The binder covers a largely hydrophobic stretch of helix, and the loops beside it, on menaquinone-dependent protoporphyrinogen oxidase from Bacillota. All structures and outcomes here are computed, not measured.

Target: MKTLIAYTTKYGSTEKCAKALSGKLKGKVDVYNLKTEKNIDMTQYDKVIIGGSIYMGRIQKEATKFCSENLDVLQDKKVGLFICGMQTGQQLETQLNSVFPQELLSKSIATEAFGGEFIFKKMNTIDRFISKKISKQTEDVSAILEENITKLAMAMNDL

Starting binder, an 88-residue miniprotein: MSALEKLRERFGTGERVELNSEELKDYEVTVRAIADEGKQELIIRMTKQGRTFEVIFEEKELEELYRLVQQDAELFLERLTFLTFQLN

The predicted pose of the binder on its target:
Amino acid sequence: MKTLIAYTTKYGSTEKCAKALSGKLKGKVDVYNLKTEKNIDMTQYDKVIIGGSIYMGRIQKEATKFCSENLDVLQDKKVGLFICGMQTGQQLETQLNSVFPQELLSKSIATEAFGGEFIFKKMNTIDRFISKKISKQTEDVSAILEENITKLAMAMNDL
Amino acid sequence: MSALEKLRERFGTGERVELNSEELKDYEVTVRAIADEGKQELIIRMTKQGRTFEVIFEEKELEELYRLVQQDAELFLERLTFLTFQLN
Repeated sequence: MKTLIAYTTKYGSTEKCAKALSGKLKGKVDVYNLKTEKNIDMTQYDKVIIGGSIYMGRIQKEATKFCSENLDVLQDKKVGLFICGMQTGQQLETQLNSVFPQELLSKSIATEAFGGEFIFKKMNTIDRFISKKISKQTEDVSAILEENITKLAMAMNDL
Repeated sequence: MSALEKLRERFGTGERVELNSEELKDYEVTVRAIADEGKQELIIRMTKQGRTFEVIFEEKELEELYRLVQQDAELFLERLTFLTFQLN
């Protein structure tokens, strides 16, 4: 039993969440960054977890491309989905129900929001200036939802 | 020239700014410079589907703002718009 975690990240918080998720999964787990890994042999995986950070209300293009290119193969896999971001409430609910293809959403074992972080030193100068201005925060913020990472892992482990 | 005047020249104040990104084509972005007596501000207004946000840069922020936009003002506006709507 082998699991793939395929993710995209902008500032590293999605990578941090993917690695935390990997540590909670049973069996062998490969964790691949879709921005850097292009030749993934899907036949070796029984479970596939796909995640990314949100940009302009959409998951990053590498995740969308991965889903569309592998949609047929993914029908035969156990699929989990996650997003990372700072959104809450109704905006979060909308994102959870729309940023992945409906074919995957309808078959996924679980779809979870992992929260995110603002780590200012990991931001480029422009993003850091803007983030401090609009958030009115001067220190790093971590709002990672560990309980939701555990929830997805438990759902995937029970298969 | 003052930071405000430099920013006014860079953005073309009072006008809608065209963004080339496909992700931002549905956003309306305007930049206004206000130089009333004793007050110098740059106001960036961003609207999508009836949601409007304004970010006001006060005089003390204008020098740093100008340093960040001089390379690529469109990139700055794209990042500002993205992060504003992501955080609100």

The binder's second and third helices and third strand meet target residues T125 to I134, while its third helix and a loop cover target Y55 and M56. Each mutant is compared with the parent, the best design so far.

## L83->F

Binder L83, in the third helix, rests against target D127 and I130. Once L83->F is introduced, the design becomes a tighter binder in the prediction. The ring keeps those neighbors and reaches target F118, M123 and S131, probably filling space that leucine leaves empty. This mutant becomes the parent.

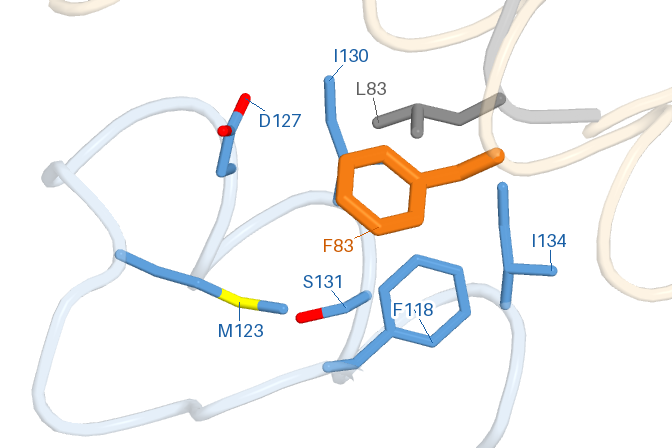
L83->F near target F118, M123 and I130, with the old side chain gray, the new one orange and target residues blue. The close-ups each come from a single predicted structure, whose polar contacts are dashed; the description keeps to bonds found in a majority of the models.

## E23->L

Binder loop residue E23 forms a salt bridge with target K10 and lies against Y55 and M56. Set against the parent for predicted binding, E23->L is a tie. Leucine keeps only Y55, so the salt bridge seems dispensable. The parent stays.

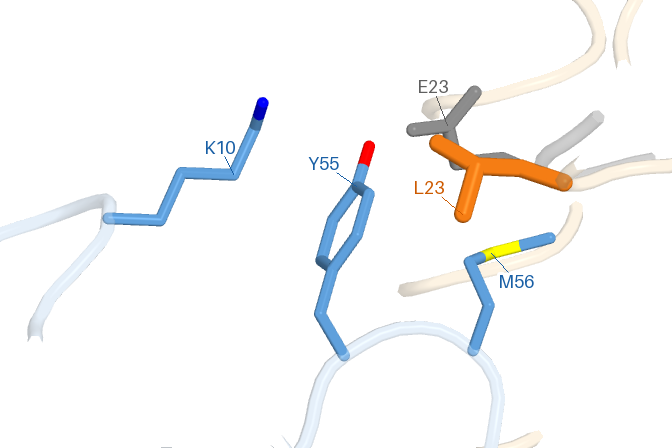
E23->L near target K10, Y55 and M56.

## I56->V, E78->L and L80->F

Binder I56, in the third strand, makes a backbone hydrogen bond to target K133. In the third helix, E78 hydrogen-bonds to target Y55, and L80 contacts I130 and I134. With these mutations, computed binding comes out far weaker than the parent's. No reliable complex emerges, and no single mutation can be blamed. All are dropped.

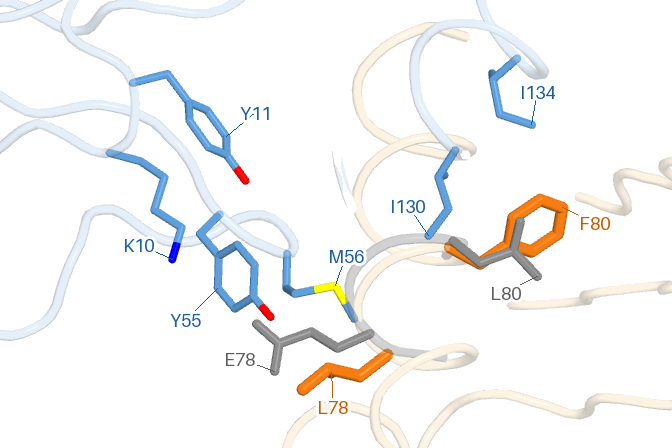
E78->L and L80->F near target Y55, I130 and I134.

## K25->Q, E64->D and E78->Y

Binder loop residue K25 sits by the like-charged target R58, second-helix E64 touches target F129, and E78 bonds to target Y55. Together these mutations may make the binder much less potent, the model suggests. It finds no dependable placement, so the cause is unresolved and the parent stands.

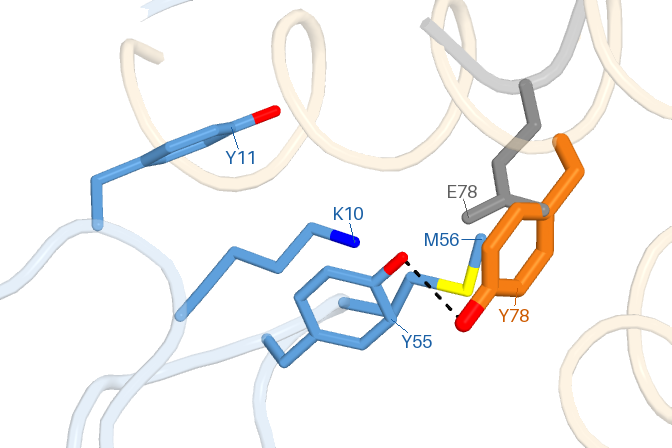
E78->Y near target Y55 and M56.

## E64->N

Binder E64 leans on target F129. With E64->N in place, the binder is predicted to be neither tighter nor weaker. Asparagine only grazes the ring, suggesting that this contact contributes little. E64 stays.

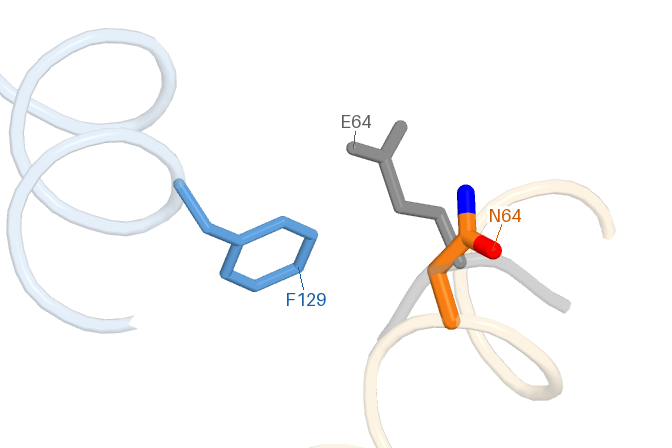
E64->N beside target F129.

## F83->V

Binder F83 nestles among target F118, M123, D127, I130 and S131. Between F83->V and the parent, the predicted advantage goes to the parent. Valine touches just I130 and I134 and is probably too short to fill the pocket. F83 stays.

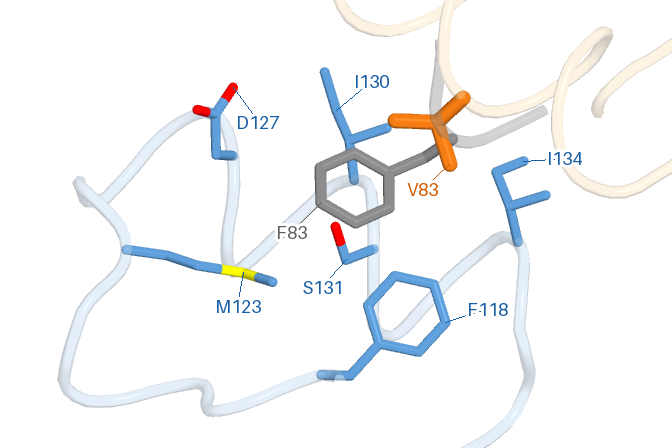
F83->V near target F118, M123, I130 and I134.

## F57->A

Binder F57, in the third strand, lies against target F129 and K133. With F57->A, modelled binding comes out weaker than the parent's. Alanine loses F129 and scarcely reaches K133, likely leaving this hydrophobic patch uncovered. The mutation is dropped.

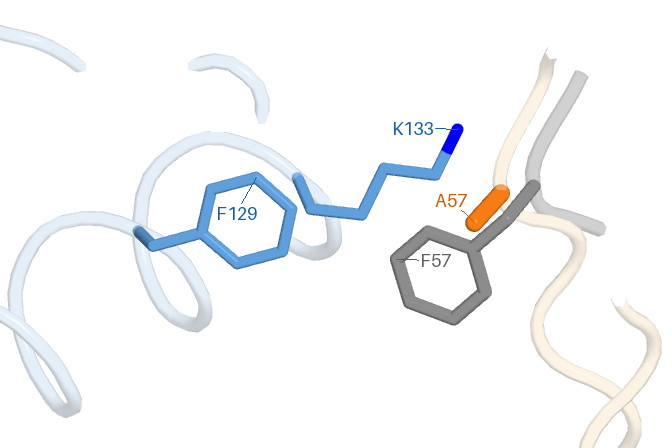
F57->A beside target F129 and K133.

## E22->F, Y27->W and F76->I

In the binder's loop, E22 pairs with target R58 and Y27 contacts target M56. Third-helix F76 covers target I126, F129 and I130. These mutations are predicted to leave the binder far less potent. The new loop residues hardly touch their partners, and I76 loses F129. Any of these losses could matter, and the parent is retained.

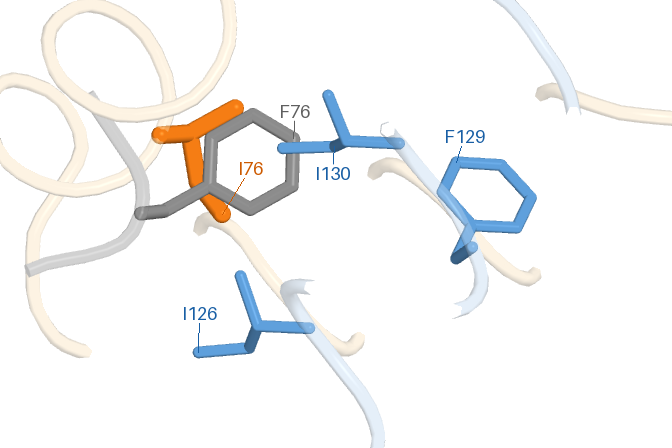
F76->I near target I126, F129 and I130.

## F82->D

Binder F82, in the third helix, contacts target Y55, M56 and F118. Once F82->D is introduced, the design becomes a tighter binder by the calculation. Aspartate gives up F118 but stays against Y55 and M56 and hydrogen-bonds to the M56 backbone. Satisfying a loop's backbone plausibly counts for more than bulk here, though binder R51 also gains contact with target Q91. This is the new parent.

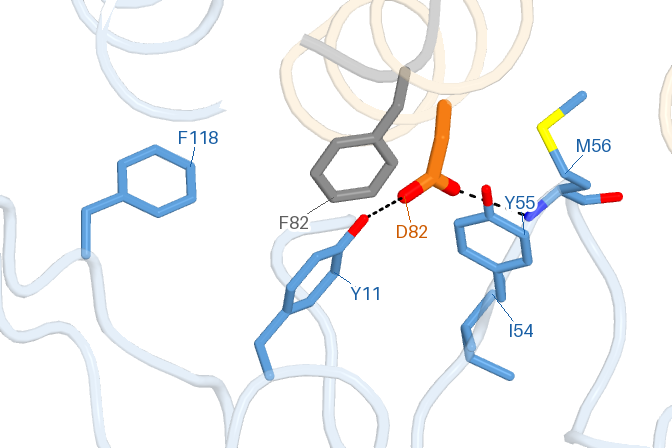
F82->D near target Y55, M56 and F118.

## E78->F

Binder E78 hydrogen-bonds to target Y55 and touches M56. Comparing E78->F with the parent, expected binding favors the parent. Phenylalanine retains only M56, and the missing bond to Y55 is a likely cost. Both earlier mutants lacking E78 fit this reading without proving it. E78 stays.

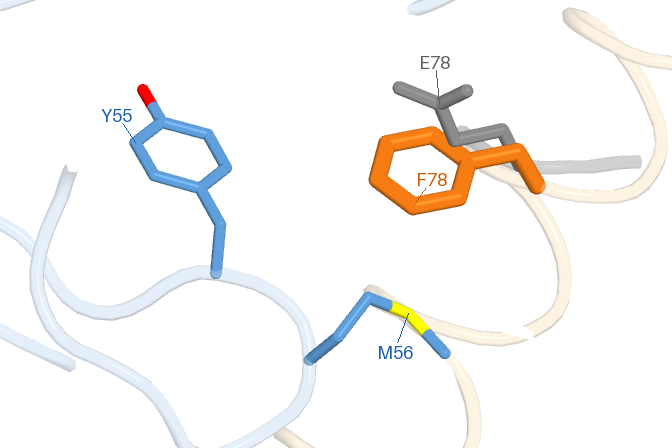
E78->F beside target Y55 and M56.

## I56->L

Binder I56 holds target K133 through a backbone hydrogen bond. With I56->L, predicted binding comes out about equal to the parent's. The bond persists, presumably because it does not involve the side chain. The parent is unchanged.

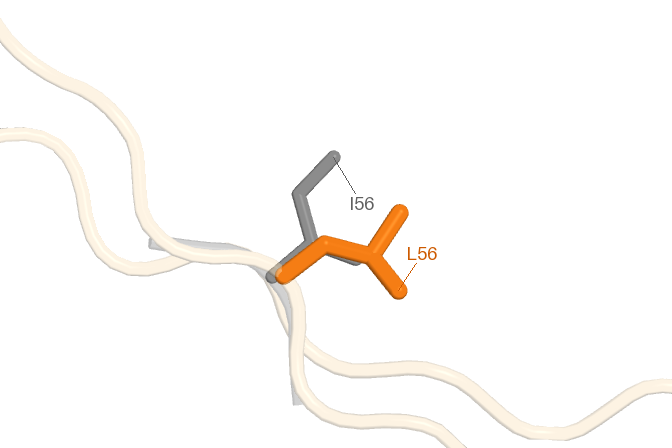
I56->L, with no target residue close enough to be drawn.

## L19->A, I56->T and E61->D

Binder loop residue L19 has no steady target contact, and I56 has its backbone bond to target K133. Second-helix E61 lies against that lysine and forms a salt bridge with it. This combination may make the binder more potent, according to the model. A19 remains off the interface, T56 keeps the backbone bond, and D61 keeps the salt bridge. Elsewhere, binder D26 pairs with target R58, Y27 bonds to the target M56 backbone, and L75 meets target I126. The mutated residues' own contacts do not explain the gain, and all three carry forward without individual credit.

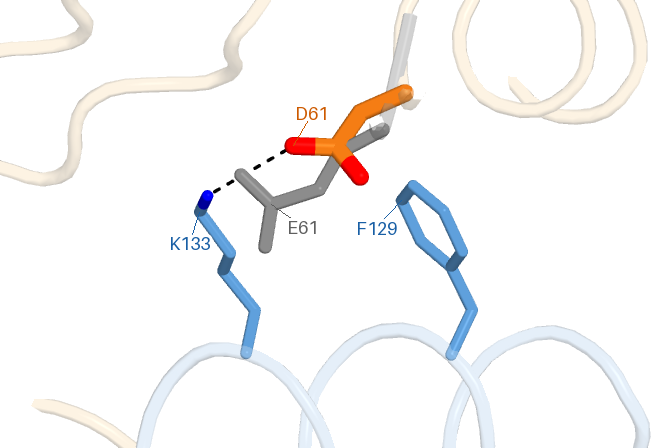
E61->D near target F129 and K133.

## E58->D

Binder loop residue E58 just brushes target K133. After E58->D, the binder is computed to be neither tighter nor weaker. Aspartate keeps the charge and the marginal contact, which probably explains the tie. E58 stays.

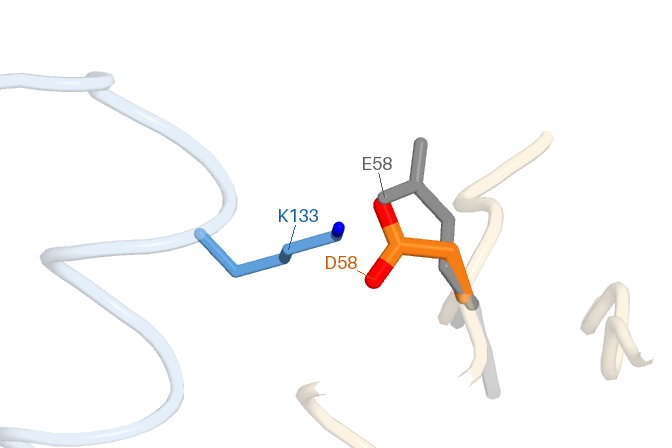
E58->D beside target K133.

## F83->W, T84->N and N88->H

Binder F83 occupies the pocket by target F118 and M123. Neighboring T84 grazes target I134, and terminal N88 grazes target Q87. Against this mutant, the parent has the advantage in predicted binding. Tryptophan keeps the pocket contacts and adds a hydrogen bond to target D127, while N84 and H88 remain peripheral. Binder Q86 loses its backbone bond to target Q87, but the contacts do not clearly explain the decline. None is kept.

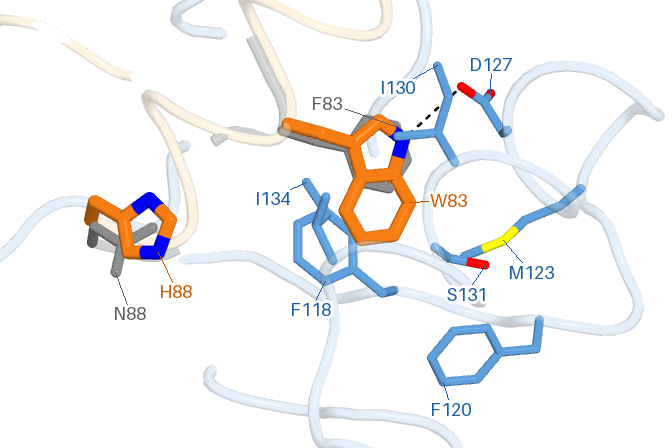
F83->W and N88->H, with target F118, M123 and D127 among the residues drawn.

## L80->Q

Binder L80 sits on target I130 and I134. With L80->Q, computed binding comes out far weaker than the parent's, and no trustworthy complex is found. A polar amide probably suits these isoleucines poorly. The earlier mutant containing L80->F also fared badly, so size may matter too. L80 stays.

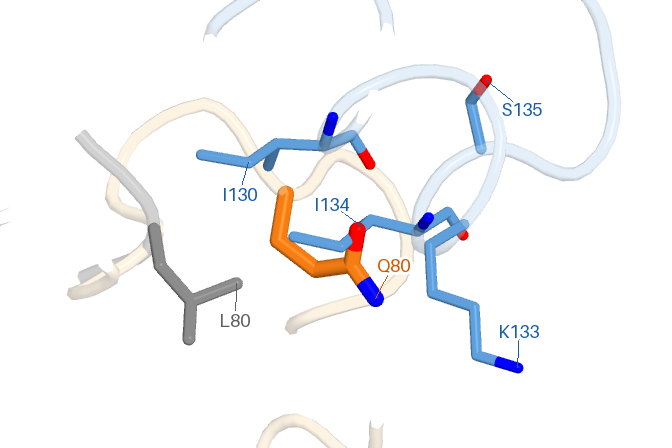
L80->Q laid onto the parent's pose, near target I130 and I134.

## L87->H

Binder L87, at the end of the third helix, contacts target F118. L87->H may make the binder much less potent, going by the prediction. Histidine leaves F118 for I134 and S135, while binder F83 loses target M123 and F85 loses its backbone bond to target Q87. The more polar ring seems to unsettle this end of the helix. L87 stays.

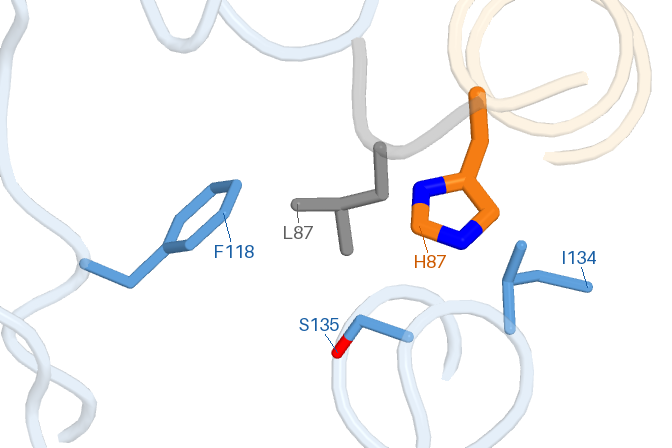
L87->H near target F118, I134 and S135.

## The resulting design

The best design overall carries L19->A, I56->T, E61->D, F82->D and L83->F. It is predicted to bind far better than the start, with a confidently modelled interface.

Final binder: MSALEKLRERFGTGERVEANSEELKDYEVTVRAIADEGKQELIIRMTKQGRTFEVTFEEKDLEELYRLVQQDAELFLERLTDFTFQLN

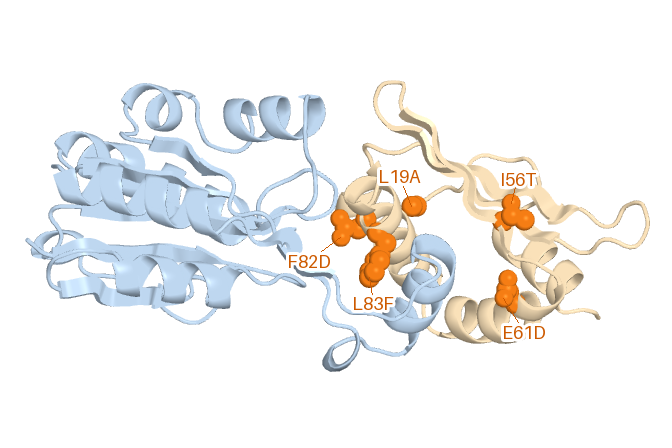
The final complex, with the target pale blue, the binder pale orange and side chains that differ from the start as orange spheres.

## What the target wants

The predictions favor hydrophobic cover along the target helix. Binder position 83 does best with phenylalanine, reaching target F118 and M123. Leucine suits position 80, against target I130 and I134, and position 87, against F118. Position 57 benefits from a ring over target F129.

At the target loop, the predictions favor polar partners: binder D82 for the M56 backbone and E78 for Y55. Target K133 is held by binder D61 and the backbone of position 56. Binder positions 23, 56, 58 and 64 tolerate the single substitutions tried.

The changes to avoid, as modelled, are small side chains at 57 or 83, polar ones at 80 or 87, and phenylalanine in place of the acids at 78 and 82.